The target is a PF10903 family protein from Selenomonas.

Target sequence: MNHIQKISFIIPNGWGQYLYHILSPIKDMVDGTWEVYGTAIIGDLQAWHNINGEMVDLFDFRYFSNQDFFSVLMSRRYYIVSGIFSLKSSLENKTDKLNGAYLEVIVTDSVYVDISSVDDKIISALYTNAVNQGFENIETEEIS

Starting nanobody, numbered sequentially along the chain: EVQLVESGGGLVQAGGSLRLSCVASGIDVSTNFLAWYRQPPGNERDWVATIYDSTIRYADSVKGRFTVSRDNAKNTLYLQMNSLEPEDTATYYCWDLFSNIWGQGTLVTVSS

Modelled complex:
Amino acid sequence: MNHIQKISFIIPNGWGQYLYHILSPIKDMVDGTWEVYGTAIIGDLQAWHNINGEMVDLFDFRYFSNQDFFSVLMSRRYYIVSGIFSLKSSLENKTDKLNGAYLEVIVTDSVYVDISSVDDKIISALYTNAVNQGFENIETEEIS
Amino acid sequence: EVQLVESGGGLVQAGGSLRLSCVASGIDVSTNFLAWYRQPPGNERDWVATIYDSTIRYADSVKGRFTVSRDNAKNTLYLQMNSLEPEDTATYYCWDLFSNIWGQGTLVTVSS
Repeated sequence: MNHIQKISFIIPNGWGQYLYHILSPIKDMVDGTWEVYGTAIIGDLQAWHNINGEMVDLFDFRYFSNQDFFSVLMSRRYYIVSGIFSLKSSLENKTDKLNGAYLEVIVTDSVYVDISSVDDKIISALYTNAVNQGFENIETEEIS
Repeated sequence: EVQLVESGGGLVQAGGSLRLSCVASGIDVSTNFLAWYRQPPGNERDWVATIYDSTIRYADSVKGRFTVSRDNAKNTLYLQMNSLEPEDTATYYCWDLFSNIWGQGTLVTVSS
């Protein structure tokens, strides 16, 4: 009888490392494979555009180890437009809930963040961090 | 092949209601990350609403007036628009994140 816990909040609408700032407190609490779907613009325009001025996507691959995922988030500045980032954990038993993911991060319209997990300790750490970062409209809820 | 087909647009008086449909093929409306966008005449596309799993989000300008829903049996996404204002005049598009496919759009004109 596992419950899904969810946290939501609003982040600033701008370039930065907000996905890293959101998730860094759990970096060492989780392990597994991240599956990534998203539209993200990385770096400042001069450093990351190819010679034709095209934007370079932060996520060139679908799947990342936990180490590589956080390394990517930490290494650059970016602007997430929309995305889903799902962790299949190697540290916890799998569940049928949340499509088998241990943790799922949803970014909508660059500012809305919704994070769900089967692990209350993860949501608690993310809540504390969101408060400390000063993110807006921080809410938690339990989902069946 | 993924296809999204919007319908239900038209002319409506301010204060009125309209329901848009987005019929999908090649994807599963029940599980995909789907969104409504709109493009007012002469302007950029603006985000309207997103639905994914149990998460639904609305732009501030439509919150409380517009409602997203799904009919999984018909593989159709809906946008119920109430209390329409002339500023809601736009071509409305549905979009799927997983495929990055847009529909062709359906025009909504709200008269004063």

Every structure and effect described here comes from computational prediction, not measurement.

Round 1 makes the replacement W95S in CDR3, and the predicted consequence for complex formation is a large loss. The tryptophan only grazes target S82, yet with serine the nanobody can no longer be placed reliably. So light a contact hardly explains this; perhaps the ring supports the binder's own loops. The starting design remains the incumbent.

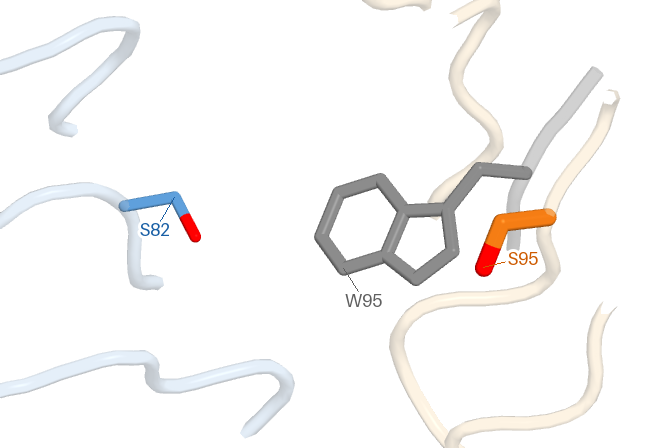
W95S near target S82, with the old side chain gray, the new one orange and the target blue. Here and below, any dashes link polar atoms that lie close in one sampled model; the text counts only contacts that most of the models share.

Following T50Q/R57K in CDR2, round 2 shows severely impaired predicted binding. In the incumbent, both binder residues rest against target T108, and the arginine also lies against target Y112 and forms a salt bridge with D114. The variant has no dependable binding mode, and the blame cannot be divided between the replacements.

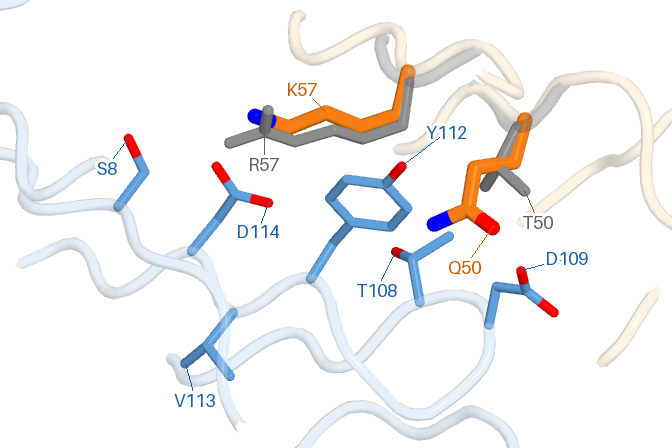
T50Q/R57K laid onto the incumbent's pose, near target T108, Y112 and D114.

Owing to D53Y in round 3, the modelled complex strengthens. This CDR2 aspartate has no stable partner, whereas tyrosine reaches target N99, packing against it and forming a hydrogen bond. Binder T55 also picks up target I106. The longer side chain probably helps by extending the interface, and this variant becomes the incumbent.

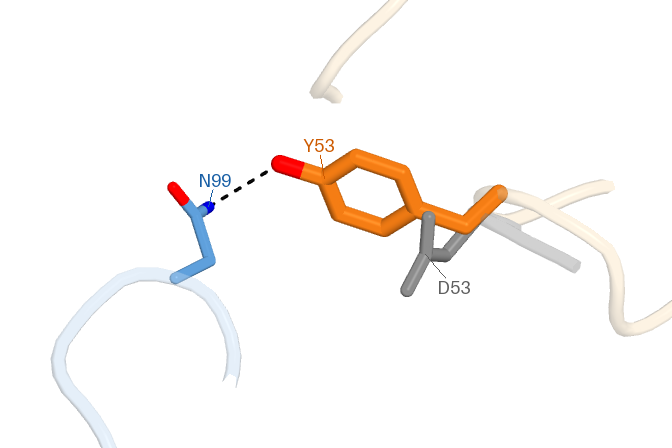
D53Y beside target N99.

Round 4 sets L97F against the new incumbent, and the prediction is far worse. The CDR3 leucine sits against target G38 and I84, while phenylalanine leaves the complex without a convincing arrangement. Both are hydrophobic, so the likely difficulty is the size and shape of the ring.

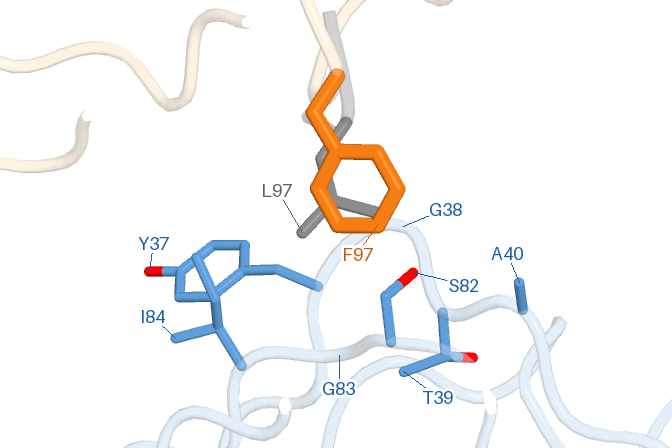
L97F with target G38, S82, G83, I84 and their neighbours.

In round 5, F33L sharply lowers predicted affinity. The CDR1 phenylalanine lies against target I84, and with leucine no clear docking emerges. A smaller aliphatic side chain may be unable to cover this hydrophobic spot as the flat ring does.

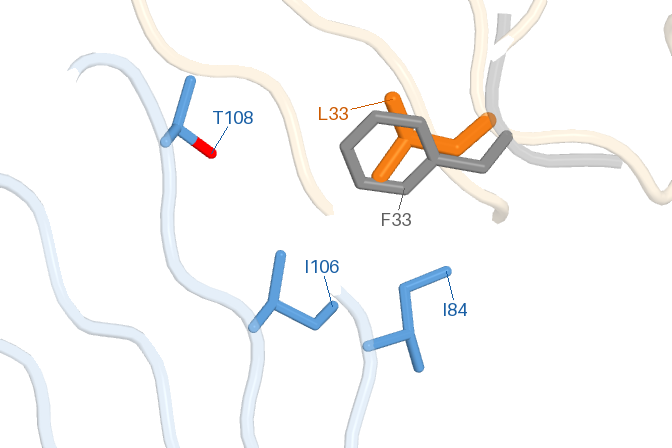
F33L facing target I84, I106 and T108.

Round 6 tries W95Y, and the computed consequence for binding is a loss. In this incumbent the tryptophan just brushes target T39; tyrosine holds no lasting contact. Nearby, binder F33 gains target G83 and binder F98 gains target G38, but binder L97 loses target I84. Together with the serine result, this suggests that bulk at position 95 helps position CDR3, with tyrosine only a partial substitute.

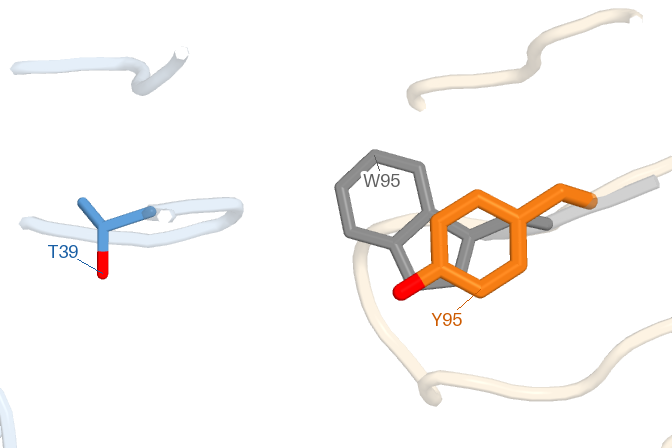
W95Y near target T39.

Following Y58F in round 7, predicted binding is essentially unchanged. With or without its hydroxyl, this CDR2 ring only skims target Y112, so the hydroxyl appears to contribute little. The incumbent stays.

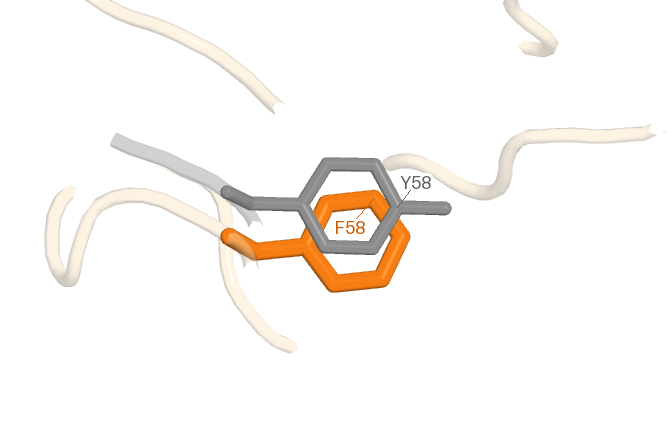
Y58F, with no target residue close enough to draw.

With N100Y in round 8, the modelled complex remains about as strong as before. The CDR3 asparagine lightly touches target T39, while tyrosine forms a hydrogen bond to the backbone of target G38. The new bond brings no evident benefit, possibly because it only replaces bonds to water, and N100Y is not kept.

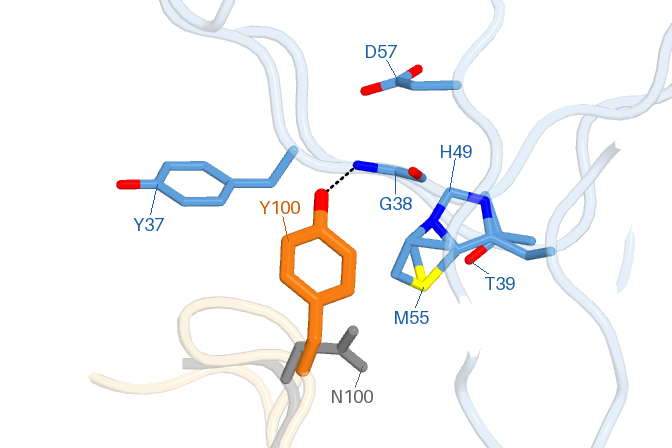
N100Y with nearby target residues, including Y37, G38 and T39.

Round 9 compares Y58M/S99T with the incumbent, and the prediction is better. Methionine grazes target Y112 just as tyrosine does, and neither serine nor threonine at CDR3 position 99 steadily engages the target. The contacts do not explain the gain, and neither replacement can be credited alone. Both join D53Y in the incumbent.

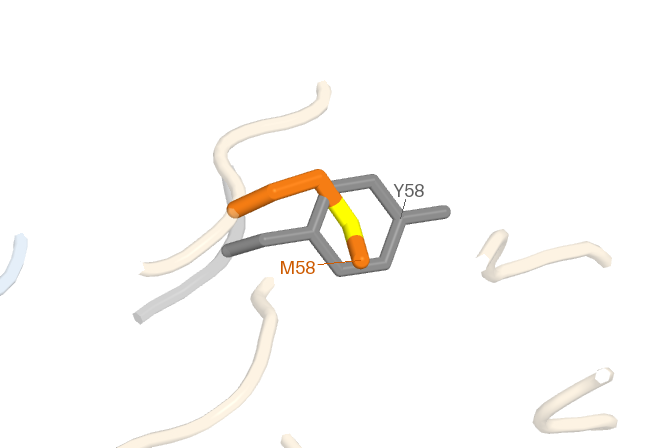
Y58M, with no target residue near enough to show.

In round 10, F33R cuts the expected affinity steeply. The phenylalanine now covers target I84 and I106, and the arginine variant finds no reliable placement. Burying a charge against two isoleucines is probably costly, and since leucine also fares badly, the position seems to need the ring itself.

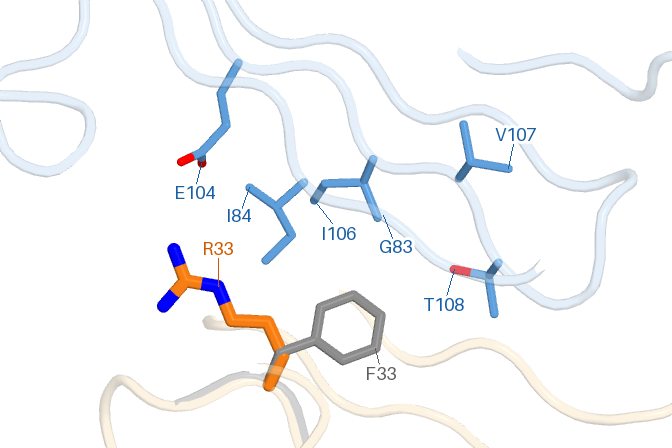
F33R laid onto the incumbent's pose, near target I84, E104 and I106.

Round 11 brings F98K in CDR3, and the predicted effect on complex formation is a gain. Phenylalanine contacts target Y37 and I84; lysine keeps only Y37. A lysine can lay its methylenes along an aromatic ring while its charge stays solvated, which may suit this site, though the contacts alone do not account for the improvement. K98 passes into the incumbent.

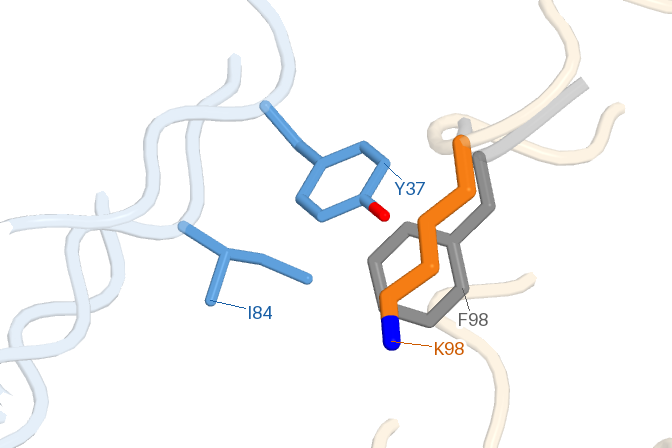
F98K beside target Y37 and I84.

Following Y52F/R57K in round 12, computed binding is badly impaired. Binder Y52, in CDR2, nestles against target I84, E104 and I106 and forms a hydrogen bond to E104, which phenylalanine cannot make. Lysine meanwhile alters the partner of target D114. The variant has no trustworthy pose, and either change could be responsible.

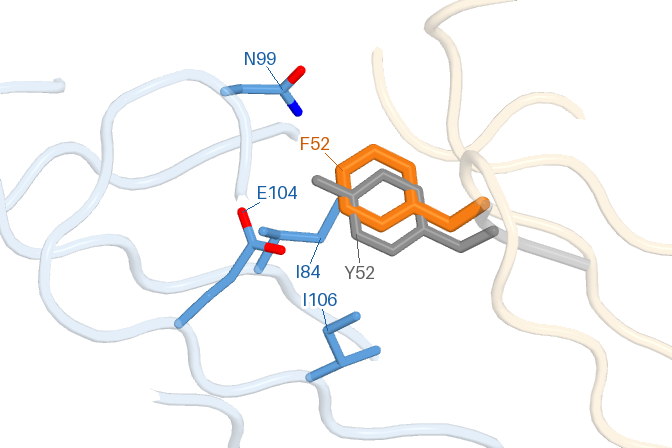
Y52F among target I84, N99, E104 and I106.

Owing to T55D/R57V in round 13, the modelled complex weakens greatly and loses its defined arrangement. In the incumbent's CDR2, T55 forms a hydrogen bond to target K6 and leans on target D114. Aspartate would put a negative charge beside that carboxylate just as valine removes the salt bridge to it. This is a plausible electrostatic penalty, although the two effects cannot be separated.

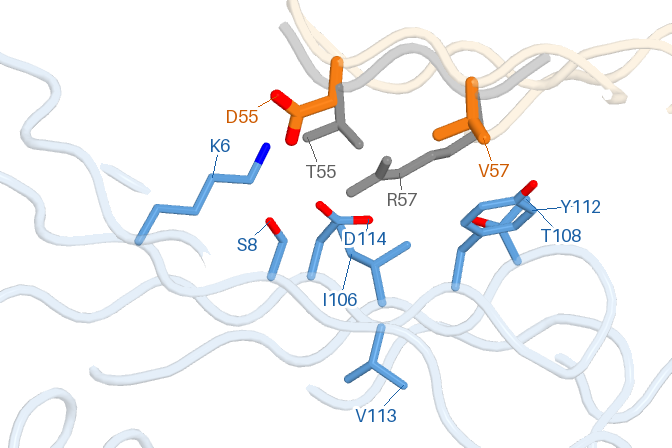
T55D/R57V laid onto the incumbent's pose, near target K6, T108, Y112 and D114.

Round 14 weighs L97I against the incumbent, and the prediction is much worse. Leucine by now spans target G38, S82, G83 and I84, whereas isoleucine retains only S82. The two are the same size, so branching next to the backbone probably spoils the fit. As with phenylalanine, hydrophobicity alone seems insufficient.

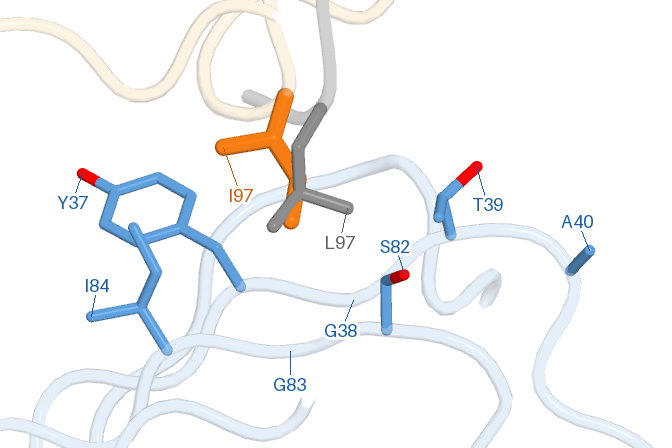
L97I with target G38, S82, G83, I84 and surrounding residues.

In round 15, R57K/M58Q lowers predicted affinity. Lysine preserves the packing against target T108 and Y112 and the salt bridge to D114, and glutamine skims target Y112 as methionine does, so no lost contact explains the drop. Arginine's broad, flat guanidinium may fit better, consistent with every variant containing R57K losing ground, but that replacement is never tested alone.

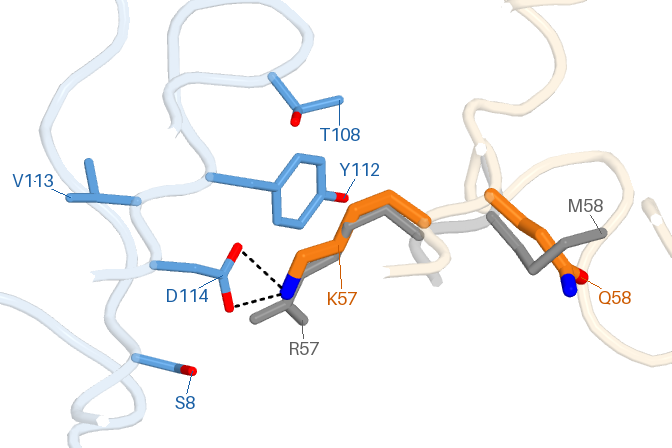
R57K/M58Q near target T108, Y112 and D114.

The best design overall is the incumbent from round 11, carrying D53Y/Y58M/F98K/S99T. It is predicted to bind far better than the starting nanobody, and its interface is modelled with confidence.

Final sequence: EVQLVESGGGLVQAGGSLRLSCVASGIDVSTNFLAWYRQPPGNERDWVATIYYSTIRMADSVKGRFTVSRDNAKNTLYLQMNSLEPEDTATYYCWDLKTNIWGQGTLVTVSS

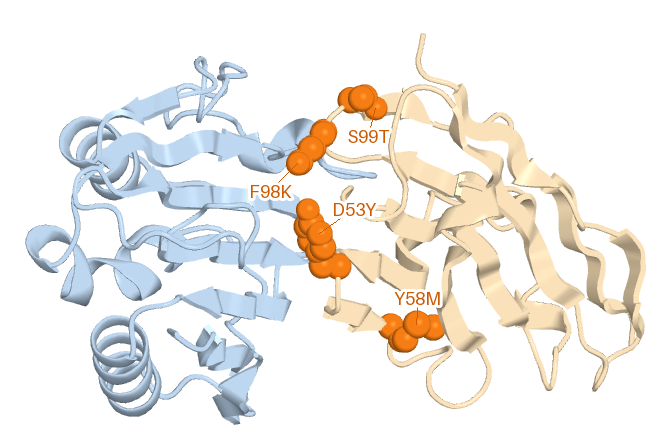
The final complex, with the target pale blue, the binder pale orange and the side chains changed by D53Y/Y58M/F98K/S99T as orange spheres.

The predictions favor a binder that covers the target's strand residues I84 and I106 with closely fitting hydrophobic side chains. On the binder, that means phenylalanine at 33, leucine at 97 reaching from target I84 across to G38, and tyrosine at 52, which also bonds to target E104. Alongside, binder T50, R57 and framework W47 gather around target T108, with the arginine pairing with target D114 and binder T55 bonding to target K6. The case for positions 50, 52, 55 and 57 rests on contacts and paired replacements, and that for W47 on contacts alone.

Around this core, the predictions favor a tyrosine at binder position 53 to reach target N99, a lysine at 98 against target Y37, and a tryptophan at 95 despite its modest contact. Binder M58 and T99 are favored as a pair, for reasons the contacts leave open. The predictions argue against shrinking position 95, trading the ring at 33 for an aliphatic or charged side chain, reshaping L97 even conservatively, or disturbing the CDR2 residues that face target E104 and D114.